# A nanobody against a UPF0033 domain-containing protein

The nanobody covered a mostly helical surface of a UPF0033 domain-containing protein from the TACK group, where hydrophobic side chains lie between acidic and basic ones. All structures and binding outcomes here were computed, not measured.

Target: MRRNTRFIDLRGQKSPFALIRIAKEVKKAKPDEILEFLVDDPETVDEVSPWSERTGNKIISMKKEDSSWIIRIRRRS

Starting nanobody: QVQLVESGGGLVQAGGSLRLSCAASGSIDLIYNMGWYRQAPGKQREVVATSGYSGRTYYADSVKGRFTISRDNDKNTVDLQMNNLKPEDTADYYCRAVVLRDGEYLGIYWGQGTQVTVSS

Structure prediction before any mutation:
């Protein structure tokens, strides 16, 4: 895992605002930049995969730790 | 763009039933959350029922057991079956959807509303 990956903590934020924040941060990123999101809303976790598929931004990994998920996303080229 | 059109509102006697329908149209790649909100005169808009992307539903405590939300992802519609209506259900009912459009824009959209009046 790269140490210089930008990290955004979204715990406590629910759908749709958490997903909207993910989309905004990824859109601001440079092409191919990897961002890391910490999410604790199950609805948002369910939404990120279809968002990734439809927008072309890639989910690099999604790891559940306790009641949260660490989601790493690469901005499309 | 994205349009939400509600239908099915009206005047009904207490204890009666109504079915609201909302259809989303326009530049839609995907709809995530879709649901119903209401606003009575002098009150803040409140959630009534929602249907999430994976099929998870939410109901306000005041409507549980009386209202049923259903969603058709092929038609981009969400319906609200309202049974055993009470005067306190009187409100403007609004459809809301969270929509991905044009491959990149994720936003919240509202319908124009449909009035429900429950007489005693």
């Amino acid at each position: 895992m790269r140490r210089n990956t930008r990290f955004i903590d979204l715990r406590g934020q629910k759908s749709p605002f958490a997903l909207i924040r993910i989309a905004k941060e990824v859109k601001k990123a440079k092409p191919d930049e990897i961002l890391e999101f910490l999410v604790d809303d199950p609805e948002t976790v369910d939404e990120v995969s279809p968002w990734s598929e439809r927008t072309g931004n890639k989910i690099i990994s999604m790891k559940k730790e306790d009641s949260s998920w660490i989601i790493r996303i690469r901005r499309r080229s | 763009q994205v349009q939400l059109v509600e239908s099915g509102g009206g005047l009904v006697q207490a204890g009666g039933s109504l079915r609201l329908s909302c259809a989303a149209s326009g530049s839609i790649d995907l709809i995530y959350n879709m649901g119903w909100y209401r606003q009575a005169p002098g009150k803040q808009r409140e959630v009534v029922a929602t249907s999430g992307y994976s099929g998870r539903t939410y109901y306000a405590d005041s409507v549980k057991g009386r209202f049923t939300i259903s969603r058709d992802n092929d038609k981009n519609t969400v319906d609200l079956q309202m049974n055993n209506l009470k005067p306190e259900d009187t409100a403007d009912y609004y459809c809301r959807a969270v929509v991905l459009r044009d491959g990149e824009y994720l936003g919240i959209y509202w319908g124009q509303g449909t009035q429900v009046t429950v007489s005693s």

Numbering is sequential along each chain and follows no antibody scheme. Substitutions were always in the binder, and each candidate was built on and compared with the best design so far, the working design.

1. The first candidate changed arginine 56 to tyrosine in CDR2, where the arginine grazed the target's Pro42 and Glu43. It underperformed in silico and was dropped. No reliable pose emerged, so lost attraction to the acidic surface is only a possible explanation.

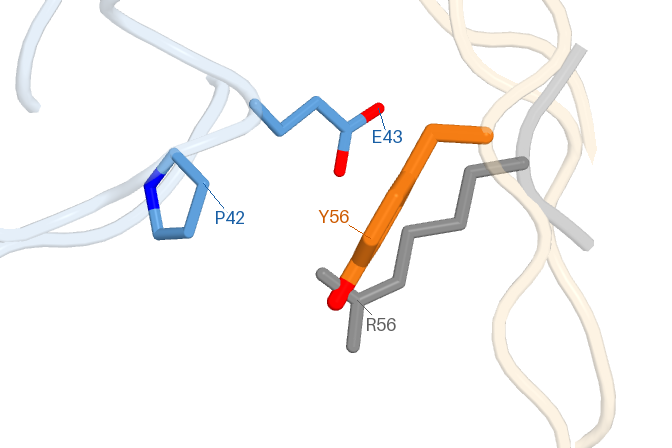
Arginine 56 to tyrosine near target Pro42 and Glu43, with the old side chain gray, the new one orange and target residues blue. The close-ups each come from a single predicted structure, whose polar contacts are dashed; only those that persist from model to model count as bonds in the text.

2. Tyrosine 32 to asparagine replaced a CDR1 residue that lay against the target's Leu19, Glu47 and Pro50 and hydrogen-bonded to the Trp51 backbone. This was predicted to impair binding severely and was rejected. The pose was uncertain, but a small polar side chain probably covered this largely hydrophobic patch poorly.

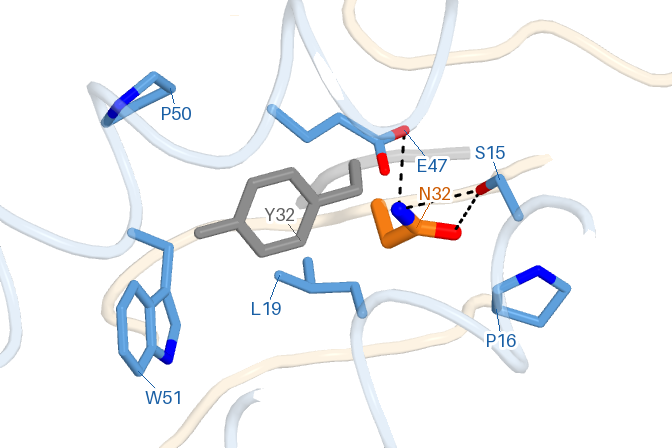
Tyrosine 32 to asparagine, with target Leu19, Glu47, Pro50 and Trp51.

3. In CDR3, leucine 106 to isoleucine altered a residue resting on the target's Leu19 and Ile20. The candidate was predicted to boost binding greatly and became the working design. Isoleucine kept those contacts and reached Trp51, while binder Leu100 shifted from target Thr55 to Trp51. Branching nearer the backbone may have suited this hydrophobic surface better.

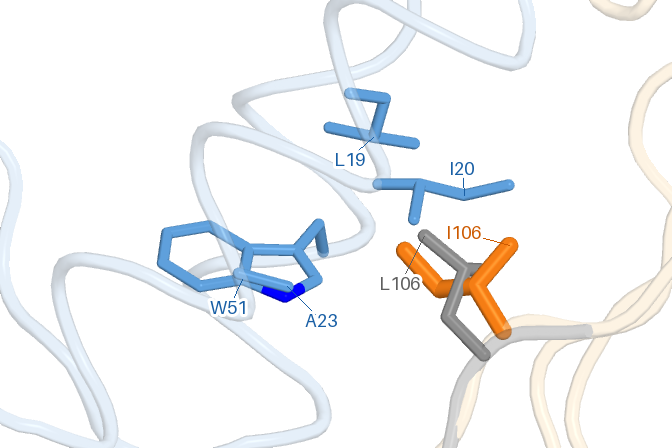
Leucine 106 to isoleucine, with target Leu19, Ile20, Ala23 and Trp51.

4. Arginine 56 to tyrosine was combined with glycine 103 to asparagine and isoleucine 108 to leucine, both in CDR3. Arg56 now formed salt bridges with the target's Glu43 and Asp46, Gly103 skimmed Arg54 and Thr55, and Ile108 sat on Pro16 and Phe17. The combination underperformed badly in silico and was discarded. Tyr56 packed on Pro42 and Glu43, Asn103 remained peripheral, and Leu108 only brushed Phe17 and Ile20. Lost salt bridges, looser packing and lost hydrogen bonds from binder Tyr32 and Tyr53 could all have contributed.

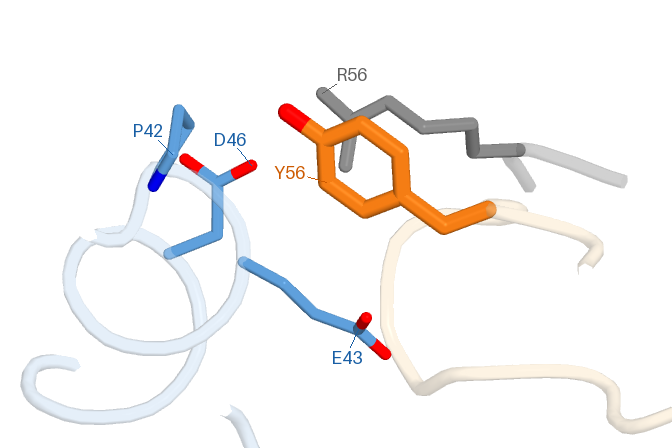
Arginine 56 to tyrosine, with target Pro42, Glu43 and Asp46.

5. Next came tyrosine 32 to leucine with glycine 103 to asparagine. The tyrosine packed on the target's Leu19 and Glu47 and hydrogen-bonded to the Glu47 and Trp51 backbones; the glycine lay lightly against Arg54 and Thr55. Predicted to improve binding, the pair was carried forward. Leu32 packed only on Glu47, Asn103 additionally grazed Arg76, and binder Asn33 gained a hydrogen bond to Glu43 as binder Tyr53 lost one. These contacts did not readily explain the gain, and neither substitution can be credited alone.

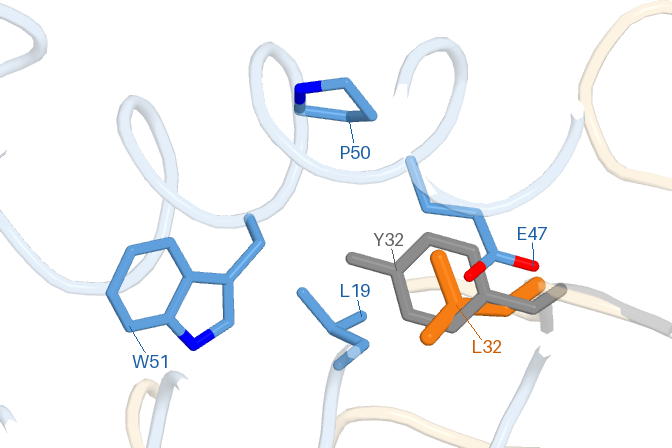
Tyrosine 32 to leucine, with target Leu19, Glu47, Pro50 and Trp51.

6. Leucine 32 to arginine and tyrosine 53 to arginine replaced residues packing on the target's Glu47 and Pro50, respectively. A large destabilization of the complex was predicted, and both were dropped. The model found no dependable pose; charged groups may have been hard to accommodate around Pro50 and Trp51.

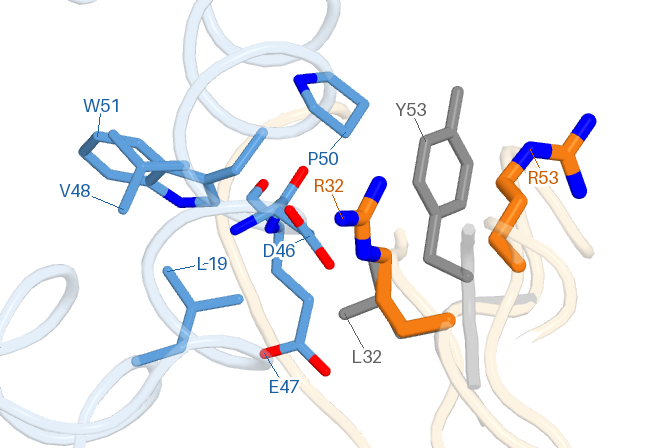
Leucine 32 to arginine and tyrosine 53 to arginine, laid onto the earlier pose, with target Glu47, Pro50 and Trp51.

7. This candidate joined asparagine 33 to arginine, tyrosine 53 to aspartate and isoleucine 106 to threonine. Asn33 hydrogen-bonded to the target's Glu43, Tyr53 covered Pro50, and Ile106 lay on Leu19 and Ile20. Binding was predicted to diminish sharply, so the working design stood. Arg33 made salt bridges with Glu43 and Glu47, and Asp53 still touched Pro50, but Thr106 lost Leu19. Weaker hydrophobic packing and a carboxylate near the acidic patch plausibly outweighed the new bridges.

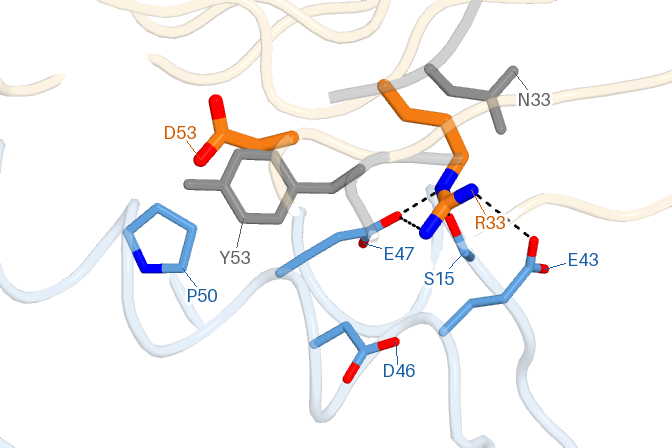
Asparagine 33 to arginine and tyrosine 53 to aspartate, with target Glu43, Asp46, Glu47 and Pro50.

8. Asparagine 33 to glycine was paired with glutamate 104 to proline. The asparagine hydrogen-bonded to the target's Glu43, and the CDR3 glutamate formed a salt bridge with Lys27. The pair fell far short of the working design in silico and was set aside. Gly33 made no lasting contact, and Pro104 merely leaned on Lys27. Losing both polar interactions probably mattered, and loop shapes may also have changed.

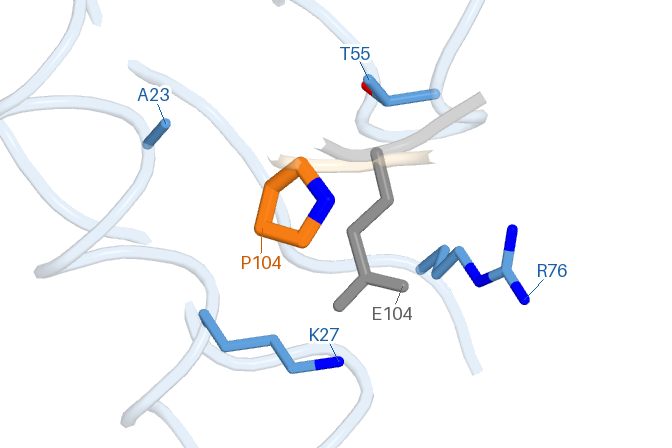
Glutamate 104 to proline, with target Ala23, Lys27, Thr55 and Arg76.

9. Valine 98 to glycine and asparagine 103 to glycine both fell in CDR3. Val98 packed on the target's Pro16, while Asn103 brushed Arg54, Thr55 and Arg76. The substitutions were predicted to destabilize the complex strongly and were not kept. Both glycines made only glancing contact, and the pose shifted. Because earlier working designs had carried Gly103, losing the valine's packing seemed the likelier cause.

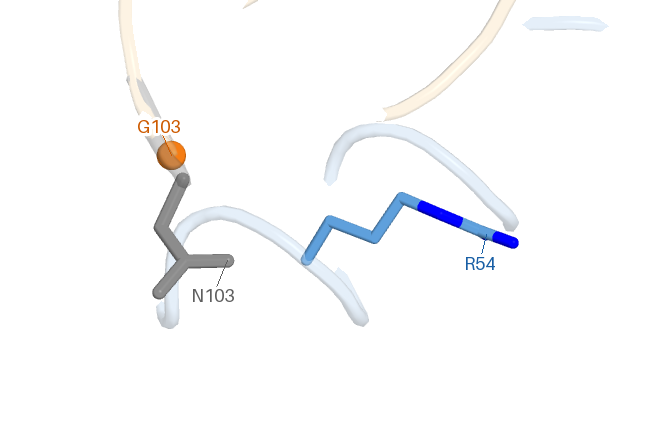
Asparagine 103 to glycine, with target Arg54.

10. Asparagine 33 to lysine, serine 54 to asparagine and arginine 56 to tyrosine were made together. Asn33 hydrogen-bonded to the target's Glu43 and Ser54 to Asp46, while Arg56 touched Pro42 and formed a salt bridge with Asp46. The candidate outperformed the working design in silico and replaced it. Lys33 formed a salt bridge with Glu43 and a hydrogen bond to Ser15. Tyr56 spread over Pro42, Glu43 and Asp46, and its backbone and that of Asn54 hydrogen-bonded to Asp46. Binder Thr50 gained a hydrogen bond to Glu43, and Leu32 reached target Pro50 and Trp51. Tyr56 had featured in two rejected candidates; perhaps it suited this one because Lys33 supplied the positive charge.

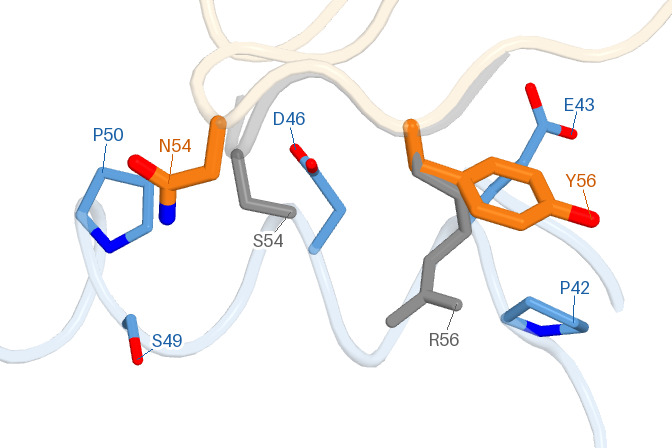
Arginine 56 to tyrosine and serine 54 to asparagine, with the old binder laid onto the new pose, beside target Pro42, Glu43 and Asp46.

11. Leucine 32 to methionine changed the side chain now nestled against the target's Glu47, Pro50 and Trp51. It was predicted to impair binding, and leucine stayed. Methionine reached Leu19 but gave up Pro50, and binder Asn103 lost its packing on target Arg54. Hydrophobicity alone seemed insufficient here, with the compact, branched leucine probably fitting better.

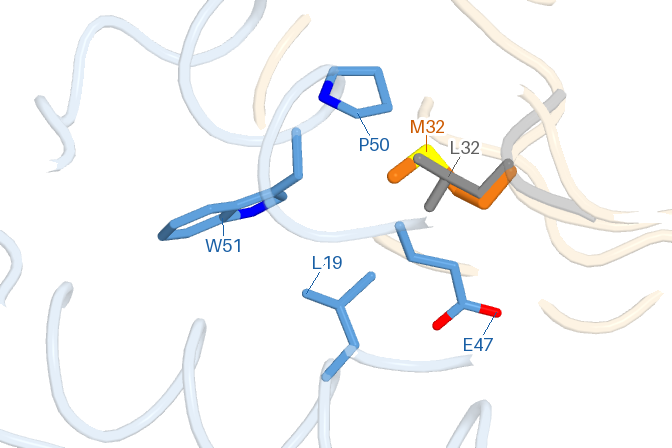
Leucine 32 to methionine, with target Leu19, Glu47, Pro50 and Trp51.

12. Arginine 96 to tyrosine and tyrosine 105 to phenylalanine involved CDR3 residues that grazed the target, the first at Ser15 and Pro16 and the second at Lys27. Predicted binding was essentially unchanged, and the working design was retained. Tyr96 just brushed Pro16 and Phe105 had no persistent partner, consistent with both positions lying at the rim.

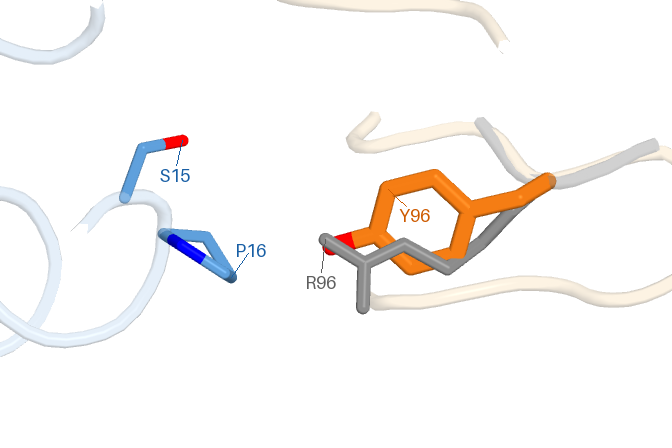
Arginine 96 to tyrosine, with target Ser15 and Pro16.

13. In CDR2, glycine 52 to leucine accompanied tyrosine 56 to phenylalanine. Gly52 lay just within reach of the target's Asp46, while Tyr56 covered Pro42, Glu43 and Asp46. This pair was predicted to diminish binding and was rejected. Leu52 packed on Glu43, but Phe56 disengaged, binder Thr50 lost its hydrogen bond, and Leu32 left target Pro50 and Trp51. Added bulk at 52 may have displaced the loop, though the missing hydroxyl could also have mattered.

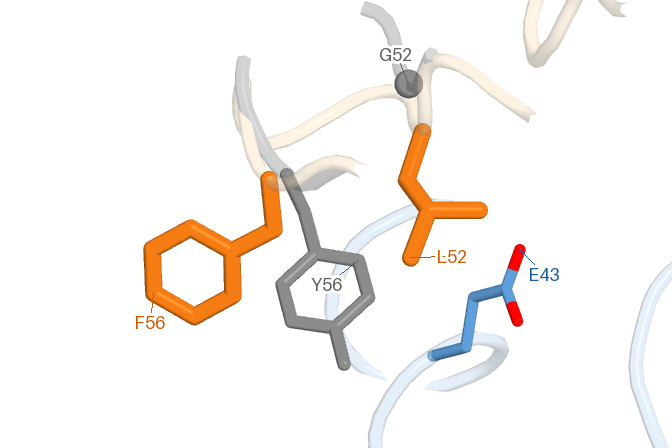
Tyrosine 56 to phenylalanine and glycine 52 to leucine, with the old binder laid onto the new pose, beside target Glu43.

14. Arginine 96 to serine shortened a side chain in light contact with the target's Ser15 and Pro16. The candidate performed about as well as the working design in silico and was not adopted. Serine made no stable contact, again suggesting that position 96 contributed little.

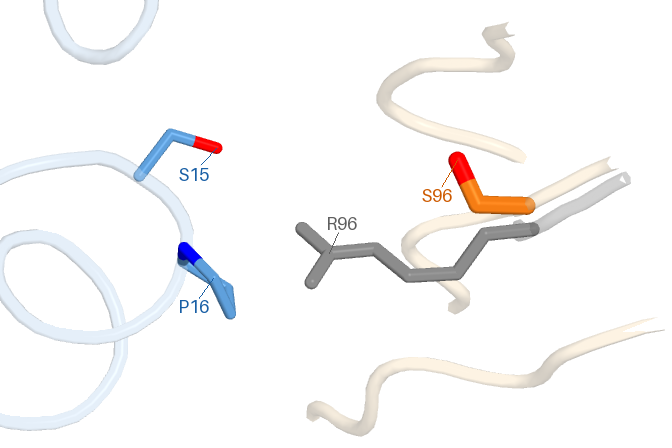
Arginine 96 to serine, with target Ser15 and Pro16.

15. Threonine 50 to isoleucine came with tyrosine 56 to methionine and tyrosine 105 to threonine. Binder Thr50 hydrogen-bonded to the target's Glu43, Tyr56 lay across Pro42, Glu43 and Asp46, and Tyr105 skimmed Lys27. The trio was predicted to impair binding heavily and was discarded. Ile50 and Thr105 had no consistent contacts, Met56 only grazed Asp46, and binder Leu32 lost target Pro50 and Trp51. CDR2's weakened hold on the acidic patch was the likely cost.

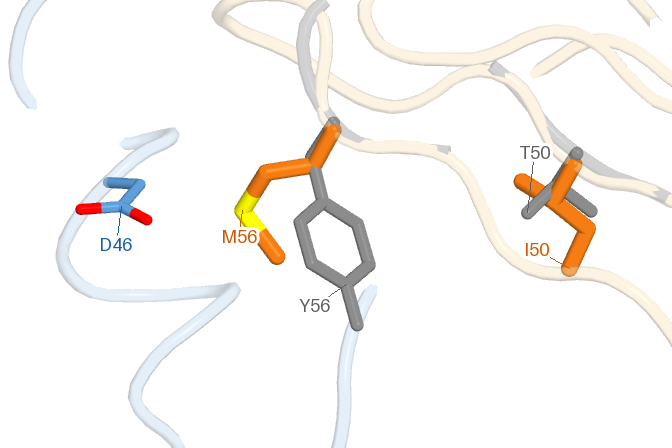
Tyrosine 56 to methionine and threonine 50 to isoleucine, with the old binder laid onto the new pose, beside target Asp46.

16. Leucine 32 to arginine was tried with tyrosine 53 to phenylalanine. Leu32 packed on the target's Glu47, Pro50 and Trp51; Tyr53 rested on Pro50 and hydrogen-bonded to Asp46 through its backbone. The complex was predicted to be much less stable, and neither substitution survived. No trustworthy pose was obtained. Suspicion fell on Arg32, shared with candidate 6, although it was never tested alone.

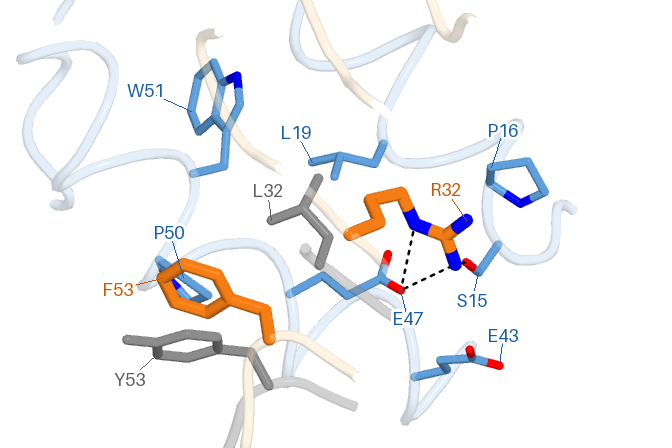
Leucine 32 to arginine and tyrosine 53 to phenylalanine, with target Leu19, Glu47, Pro50 and Trp51.

17. Leucine 100 to threonine altered a CDR3 residue lying on the target's Arg54 and Thr55. Alone, it was predicted to diminish binding steeply, so leucine remained. Threonine scarcely reached Trp51 and Arg54, binder Asp29 and Asn103 lost their contacts with Arg54, and Glu104 switched its salt bridge from Lys27 to Arg76. Leucine's nonpolar reach apparently supported this whole edge.

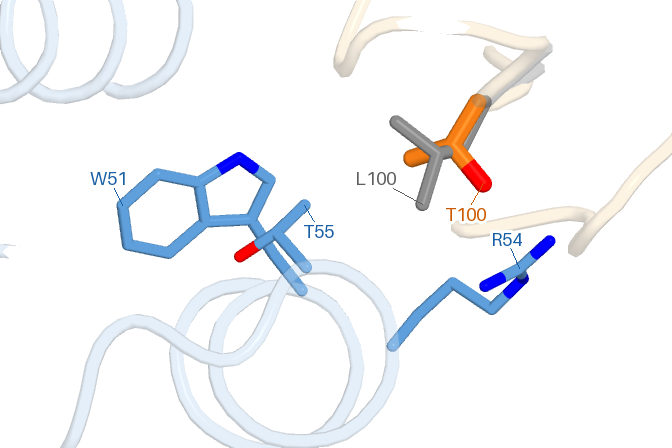
Leucine 100 to threonine, with target Trp51, Arg54 and Thr55.

18. Glycine 52 to asparagine and asparagine 54 to threonine both lay beside the target's Asp46, which Gly52 grazed and the Asn54 backbone hydrogen-bonded. The candidate underperformed by a wide margin in silico and was dropped. Both new residues hydrogen-bonded to Asp46, yet binder Leu32 slid from target Pro50 and Trp51 toward Leu19, and binder Thr50 lost Glu43. Similar losses in candidate 13 suggested that a side chain at 52 disturbed the fit.

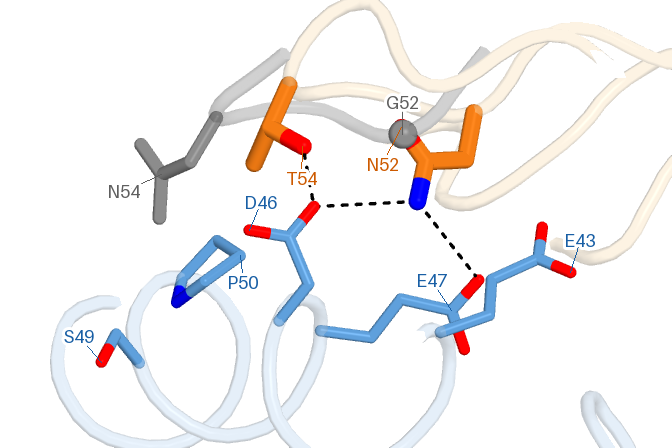
Asparagine 54 to threonine and glycine 52 to asparagine, with target Glu43, Asp46, Glu47 and Pro50.

Candidate 10 was the best overall, far outperforming the starting nanobody in silico with a confidently predicted interface. It carried Leu32, Lys33, Asn54, Tyr56, Asn103 and Ile106 in place of the original residues.

Final nanobody: QVQLVESGGGLVQAGGSLRLSCAASGSIDLILKMGWYRQAPGKQREVVATSGYNGYTYYADSVKGRFTISRDNDKNTVDLQMNNLKPEDTADYYCRAVVLRDNEYIGIYWGQGTQVTVSS

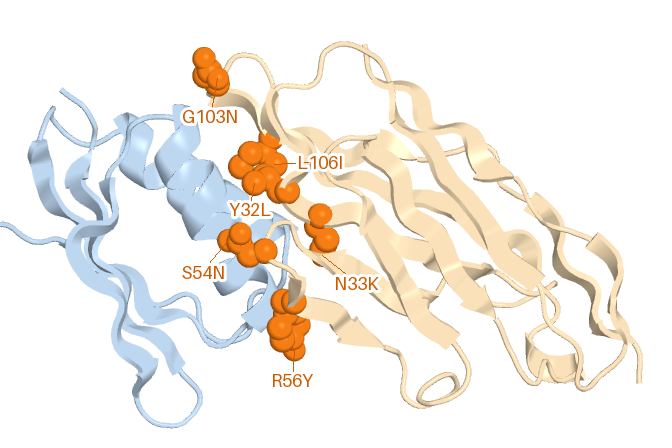
The final complex, with the target pale blue, the binder pale orange and side chains that differ from the start as orange spheres.

The predictions favored branched hydrophobic side chains over the target's nonpolar surface: binder Ile106 on Leu19 and Ile20, Leu32 on Pro50 and Trp51, and Leu100 on Arg54 and Thr55, each supported by a single substitution. Binder Val98 and Ile108 covered Pro16 and Phe17, and Tyr53 covered Pro50, though these were tested only in combinations.

At the target's acidic patch, the favored arrangement had binder Lys33 and Thr50 engaging Glu43, the CDR2 backbone hydrogen-bonding to Asp46, and Tyr56 packing alongside. Across the interface, binder Glu104 paired with target Lys27, while binder position 96 tolerated quite different side chains.

The predictions argued against asparagine, methionine or arginine at binder position 32 and threonine at 100. With less certainty, they disfavored glycine at 98, threonine at 106, a side chain at 52, and Tyr56 without its accompanying substitutions. New hydrogen bonds or salt bridges did not rescue candidates that gave up hydrophobic packing at positions 32 or 106.